Researcher: The target is a DUF1795 domain-containing protein from Enterobacterales: MNNRLICLEGTLDFKEEIRTQSINIVSFRQGQQITISHERLPAGRTFAQQLSVQLDAAQKDFNQFSFVKMDELNEGDMFADTIQIIFTFITGTGQKVWQVTFASCLNGNEIINFTSVYPDKESMRKEISRLRHCVTHFVVSTDA

The starting binder is a nanobody: EVQLVESGGGLVQAGGSLRLSCVASGINIGGNLLAWYRQPPGNERDWVATIGRENKFYADSVKGRFTVSRDNAKNTLYLQMNSLEPEDTATYYCWDGHNKIWGQGTLVTVSS

Co-folded model of the target and the binder:
């Protein structure tokens, strides 16, 4: 039974089965922030199925969603599966923005999304290495 | 063992149509994230289309001309290619995101 929250500050046990999600936001002096989200997959759901759910939600929720690219990332070996996803959408102010997500699978039952949103294609091209660095240099602290 | 086998490629004149098939064995593809890629001669592999559980996504260069679909009963992924252009000439590969496997490819040649 999965009943333990593990976070940076410590652990907390519940008397019932739980699901957890965490979000870290990394900000820099220059350039776009990186959002790192983490969740444990529901029992019986695979990484590919969860990614499909995320893409369906993005298409429904984002204004003028347009899928640009999906590539398998073969660099590094920390994650068994990493998929780079690029799409565009229109913000509430009417600006077309470029979202890059590296969706990564850990241990077959966890998904970690590394995401940045760029104001234009050129900014994305200049800064994407910063986002990719997260994937290739992520270090797992403890096996679960 | 999981295997993906593409078929349906060939020579076609510009403006023509082809339907590619990708038959999966060793797995059920019914819930998987599946995609088509293509590799033009002398170039890198490019993404073409993705089919998820409920939705389909297309590269801008093929949007409105290509349709991806899945037949769960036949465990087969399809790519319907209409209004073909010489720039669509490539080896087309299917990919299963769940199992991280590629097919061997099927060559499509579009003549002007």
């Amino acid at each position: 039974m999965n009943n333990r929250l593990i976070c940076l500050e410590g652990t907390l046990d519940f008397k019932e089965e739980i699901r957890t999600q965490s979000i870290n936001i990394v900000s820099f002096r220059q350039g776009q922030q990186i959002t790192i989200s983490h969740e444990r997959l529901p029992a019986g759901r695979t990484f590919a199925q969860q990614l499909s759910v995320q893409l369906d939600a993005a298409q429904k929720d984002f204004n003028q969603f347009s899928f640009v690219k999906m590539d398998e990332l073969n660099e590094g070996d920390m994650f068994a599966d990493t998929i780079q996803i690029i799409f565009t959408f229109i913000t509430g102010t009417g600006q077309k923005v470029w979202q890059v997500t590296f969706a990564s699978c850990l241990n077959g039952n966890e998904i970690i999304n590394f995401t940045s949103v760029y104001p234009d294609k050129e900014s994305m091209r200049k800064e994407i290495s910063r986002l990719r660095h997260c994937v290739t240099h992520f270090v797992v602290s403890t096996d679960a | 063992e999981v295997q993906l086998v593409e078929s349906g490629g060939g020579l076609v004149q510009a403006g023509g149509s082809l339907r590619l098939s990708c038959v999966a064995s060793g797995i059920n593809i019914g819930g998987n994230l599946l995609a088509w890629y293509r590799q033009p001669p002398g170039n890198e592999r490019d993404w073409v289309a993705t089919i998820g559980r409920e939705n389909k996504f297309y590269a801008d260069s093929v949007k409105g001309r290509f349709t991806v679909s899945r037949d769960n009963a036949k465990n087969t992924l399809y790519l319907q290619m209409n209004s073909l252009e010489p720039e669509d000439t490539a080896t087309y590969y299917c990919w299963d995101g769940h199992n991280k496997i590629w097919g061997q490819g099927t060559l499509v040649t579009v003549s002007s």

Where do they meet?

Modeller: The site spans a target helix, including Ala48 to Gln59, the loop residue Phe65, and strands carrying Phe67, Met70, Glu72, Asp81 and Ile83. Numbering is sequential along each chain, not by an antibody scheme. All structures and binding effects here come from calculation, not experiment.

Researcher: The first step swaps binder Leu33 to Ile and Phe57 to Asn. Leu33, in CDR1, touches target Leu51; Phe57, in CDR2, rests against target Leu55, Gln59, Phe65 and Phe67. What happens?

Modeller: Predicted affinity decreases, so the start remains the parent sequence. No reliable binding mode emerges, and either swap could be responsible.

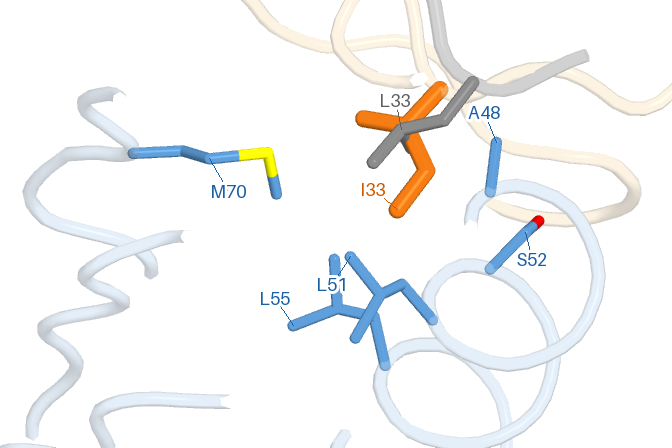
Leu33 to Ile near target Leu51 and Met70, with the old side chain gray, the new one orange and target residues blue. Throughout, dashed lines are the polar contacts of just the one model drawn; some don't hold up in repeat predictions, and the text doesn't count them.

Researcher: What about Lys100 to Arg in CDR3? The lysine lies against target Glu72 and Asp81.

Modeller: That is predicted to be neutral, and Lys100 stays. Arginine forms salt bridges with both acids and a hydrogen bond to the backbone of target Ala80, but these bring no clear advantage.

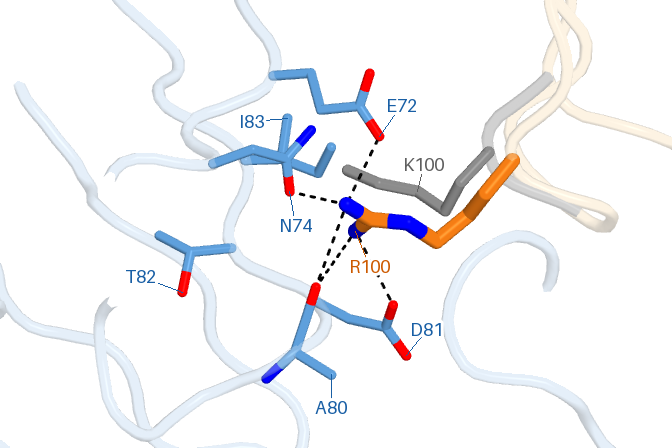
Lys100 to Arg beside target Glu72, Ala80 and Asp81.

Researcher: And binder Phe57 to Leu, where the ring meets target Leu55, Gln59, Phe65 and Phe67?

Modeller: The design is less likely to bind, by the model, and its placement is uncertain. Leucine is hydrophobic too, but may be too small to cover this patch.

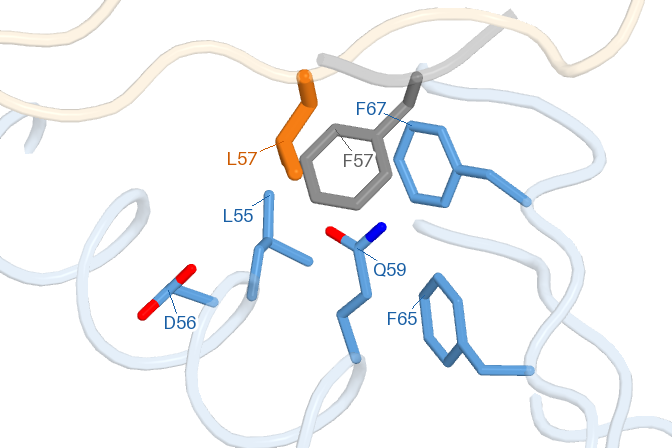
Phe57 to Leu among target Leu55, Gln59, Phe65 and Phe67.

Researcher: Suppose binder Leu33 to Ile comes alone, against target Leu51?

Modeller: It is predicted to be deleterious, with no dependable docked structure. The residues are the same size, so isoleucine's branch near the backbone may be the difficulty.

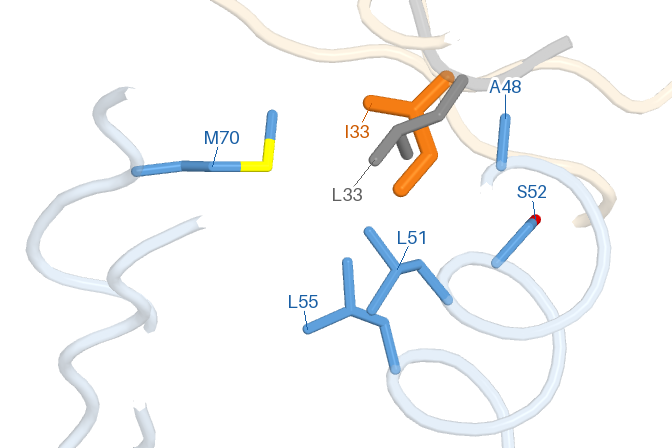
Leu33 to Ile near target Ala48, Leu51 and Met70.

Researcher: Next come Asn55 to Asp in CDR2 and His98 to Lys in CDR3. Asn55 hydrogen-bonds to target Asp56 and touches Gln59; His98 hydrogen-bonds to target Thr46 and touches Ala48.

Modeller: Together they lower predicted affinity and leave the complex ill-defined. An aspartate could repel target Asp56, though the swaps' effects cannot be separated.

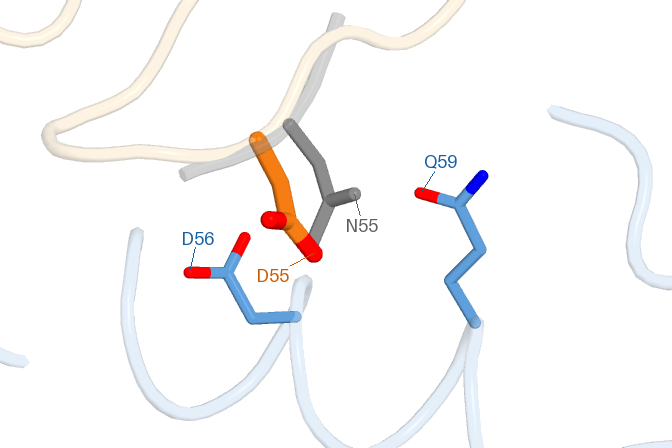
Asn55 to Asp beside target Asp56 and Gln59.

Researcher: How about Asn55 to Tyr with Trp95 to Arg? Asn55 has that bond to target Asp56, while Trp95, in CDR3, covers target Met70 and Ile83.

Modeller: This pair is predicted to be deleterious, and the binder finds no convincing position. Bulk at a polar contact or charge on a hydrophobic surface could each explain it.

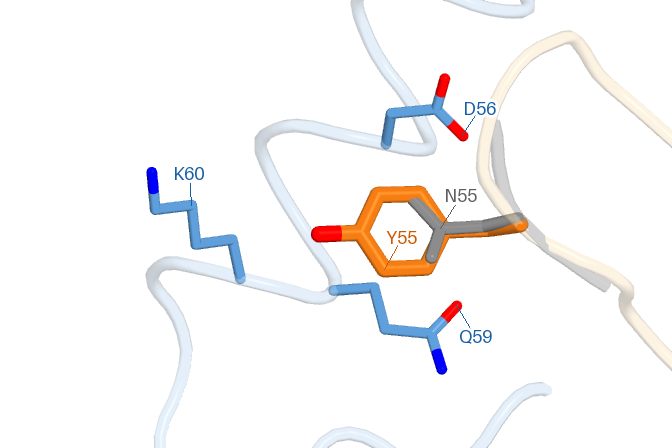
Asn55 to Tyr near target Asp56, Gln59 and Lys60.

Researcher: Binder Ala35, at the end of CDR1, just grazes target Met70. What does Ala35 to Met do?

Modeller: Binding becomes less likely, by the model, with no trustworthy complex to inspect. Perhaps there is no room for a long side chain.

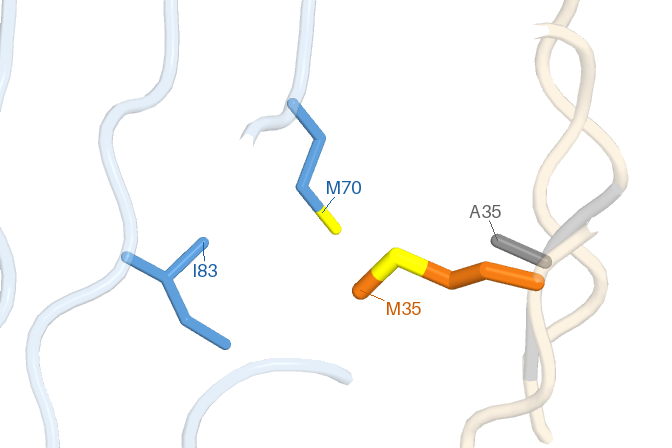
Ala35 to Met near target Met70 and Ile83.

Researcher: What of binder Phe57 to Ile, at the patch around target Leu55, Phe65 and Phe67?

Modeller: Predicted affinity decreases, and the docking is unresolved. Like leucine, isoleucine lacks the broad, flat face this patch may need. The parent sequence is still the start.

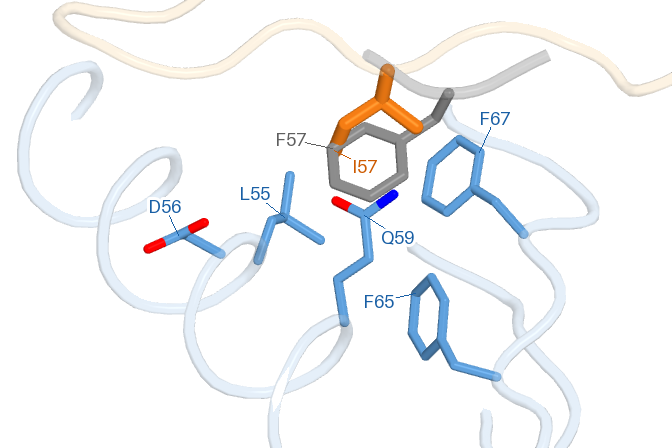
Phe57 to Ile among target Leu55, Gln59, Phe65 and Phe67.

Researcher: And Phe57 to Trp, replacing the ring that touches target Leu55, Gln59, Phe65 and Phe67?

Modeller: Predicted affinity increases greatly, and this becomes the parent sequence. Trp57 lies against target Leu55 and Phe67 and hydrogen-bonds to Gln59, though the Phe65 contact drops out. The indole probably suits a hydrophobic patch with a polar rim, offering both an aromatic face and an NH donor.

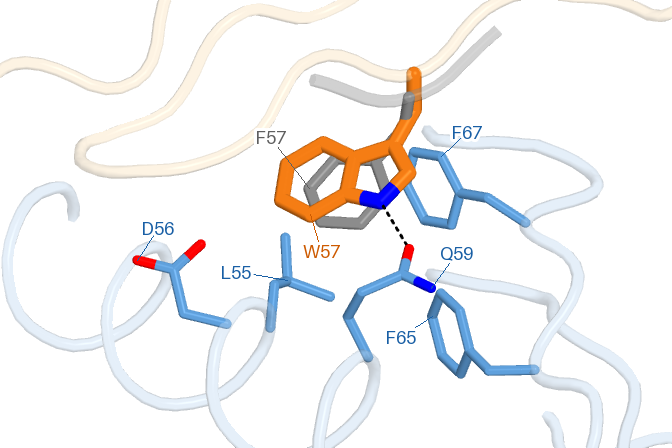
Phe57 to Trp among target Leu55, Gln59, Phe65 and Phe67.

Researcher: In this parent sequence, binder Leu33 touches target Ala48, Leu51, Ser52 and Met70. How does Leu33 to Phe fare?

Modeller: It is predicted to be strongly deleterious. The ring keeps those neighbours and also reaches target Leu55, so the contacts don't explain the loss. Taken with isoleucine, it suggests a space particular about shape.

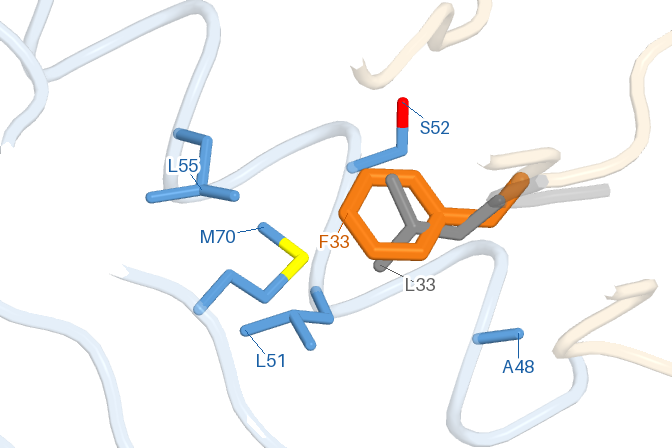
Leu33 to Phe among target Ala48, Leu51, Ser52, Leu55 and Met70.

Researcher: Consider Gly30 to Arg with Asn55 to Gln. Gly30, in CDR1, brushes target Gln49; Asn55 hydrogen-bonds to target Asp56 and touches Gln59.

Modeller: That design is much less likely to bind, by the model. Arg30 finds no lasting partner, and Gln55 touches target Asp56 and Gln59 without the hydrogen bond. Losing that bond or glycine's flexibility might be the cause.

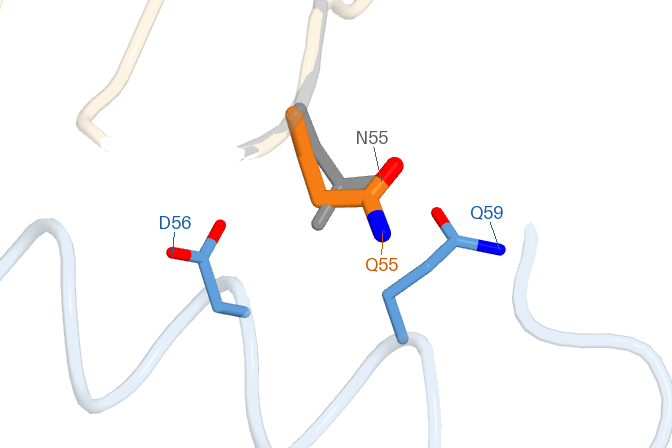
Asn55 to Gln beside target Asp56 and Gln59.

Researcher: What about binder His98 to Asp? The histidine hydrogen-bonds to target Thr46 and touches Ala48.

Modeller: The swap is predicted to be beneficial and joins the parent sequence. Asp98 keeps both contacts and adds a hydrogen bond to target Gln49. A compact acceptor plausibly suits these polar groups at the start of the helix.

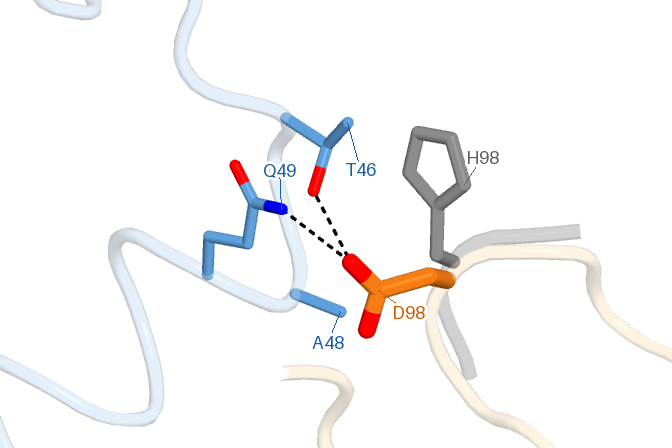
His98 to Asp beside target Thr46, Ala48 and Gln49.

Researcher: Now Asn32 to Asp in CDR1, with Gly52 to Ser in CDR2. Asn32 only skims target Gln49, and Gly52 hardly reaches target Ser52.

Modeller: Predicted affinity increases, and both are carried forward. Asp32 settles against target Ala48 and Gln49, with a backbone hydrogen bond to target Ser52. The binder's new Ser52 hydrogen-bonds to target Asp56. These may secure the helix enough to offset binder Asp98 losing its hydrogen bonds, but neither swap can take sole credit.

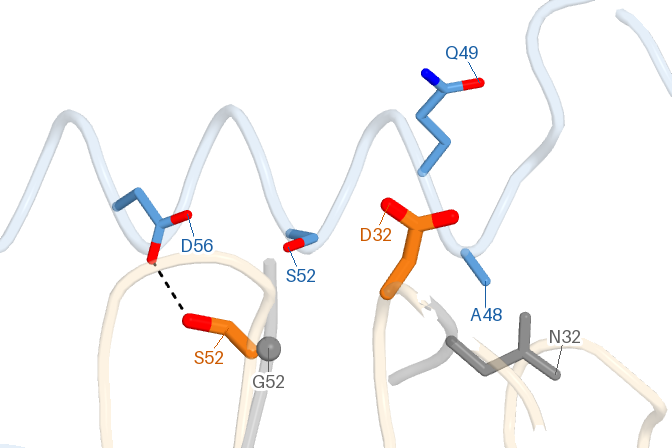
Asn32 to Asp and Gly52 to Ser along target Ala48, Gln49, Ser52 and Asp56.

Researcher: Binder Thr50, in CDR2, touches target Met70. What follows from Thr50 to Leu?

Modeller: Predicted affinity is essentially unchanged, so Thr50 stays. Leucine reaches target Phe67 as well as Met70, while binder Trp47 loses contact with Met70. One hydrophobic contact may simply be traded for another.

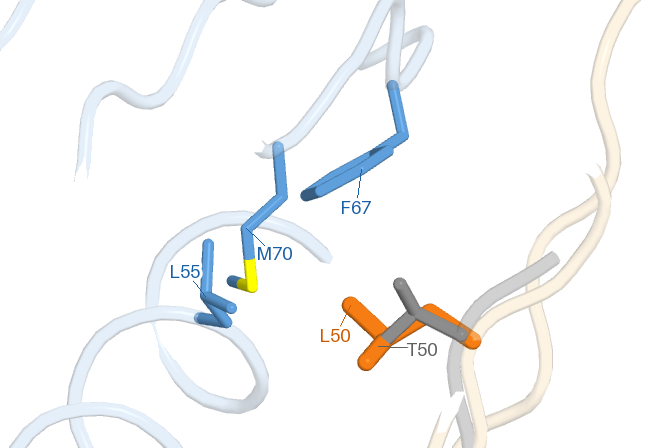
Thr50 to Leu near target Leu55, Phe67 and Met70.

Researcher: And binder Trp95 to His? The tryptophan now lies against target Met70, Glu72 and Ile83, and hydrogen-bonds to Glu72.

Modeller: This step is predicted to be deleterious, and Trp95 is retained. Histidine preserves the hydrogen bond but loses contact with target Met70 and Ile83, suggesting that the large ring's hydrophobic coverage matters.

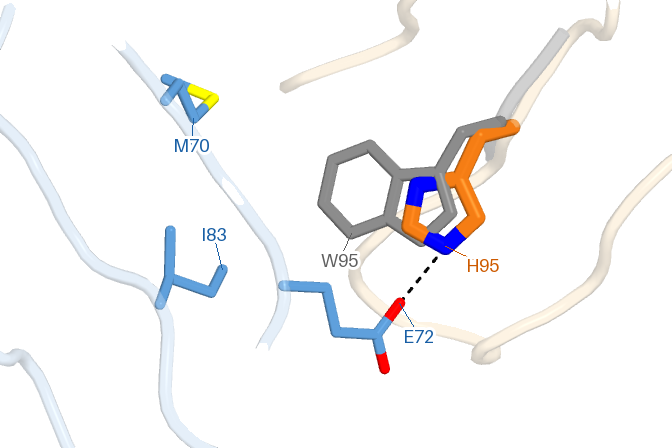
Trp95 to His beside target Met70, Glu72 and Ile83.

Researcher: Which design is best overall?

Modeller: The one combining Phe57 to Trp, His98 to Asp, Asn32 to Asp and Gly52 to Ser. It has a confidently modelled interface and far higher predicted affinity than the start: EVQLVESGGGLVQAGGSLRLSCVASGINIGGDLLAWYRQPPGNERDWVATISRENKWYADSVKGRFTVSRDNAKNTLYLQMNSLEPEDTATYYCWDGDNKIWGQGTLVTVSS

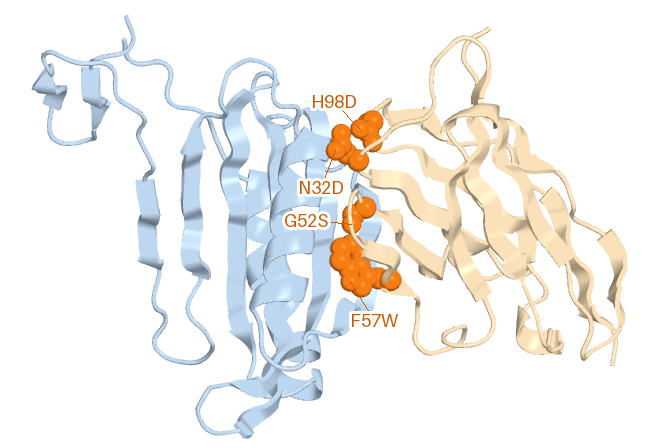
The whole final complex, with the target pale blue, the binder pale orange and side chains that differ from the start as orange spheres.

Researcher: What does this target want from a binder?

Modeller: The predictions favor tryptophan at binder position 57, over target Leu55, Phe65 and Phe67 and bonding to Gln59, and at 95, over Met70 and Ile83. Leucine suits position 33, against target Leu51. Along the helix they favor compact polar side chains: Asp98, Asp32 and Ser52 as a pair, and the original Asn55, whose replacements appear only alongside other swaps. Binder Tyr37, Trp47 and Trp102 contact the target's strands but go unvaried, while lysine or arginine at 100 suits the nearby acids.

They disfavor leucine or isoleucine at 57, isoleucine or phenylalanine at 33, methionine at 35 and histidine at 95. Extra contacts alone do not ensure higher predicted affinity.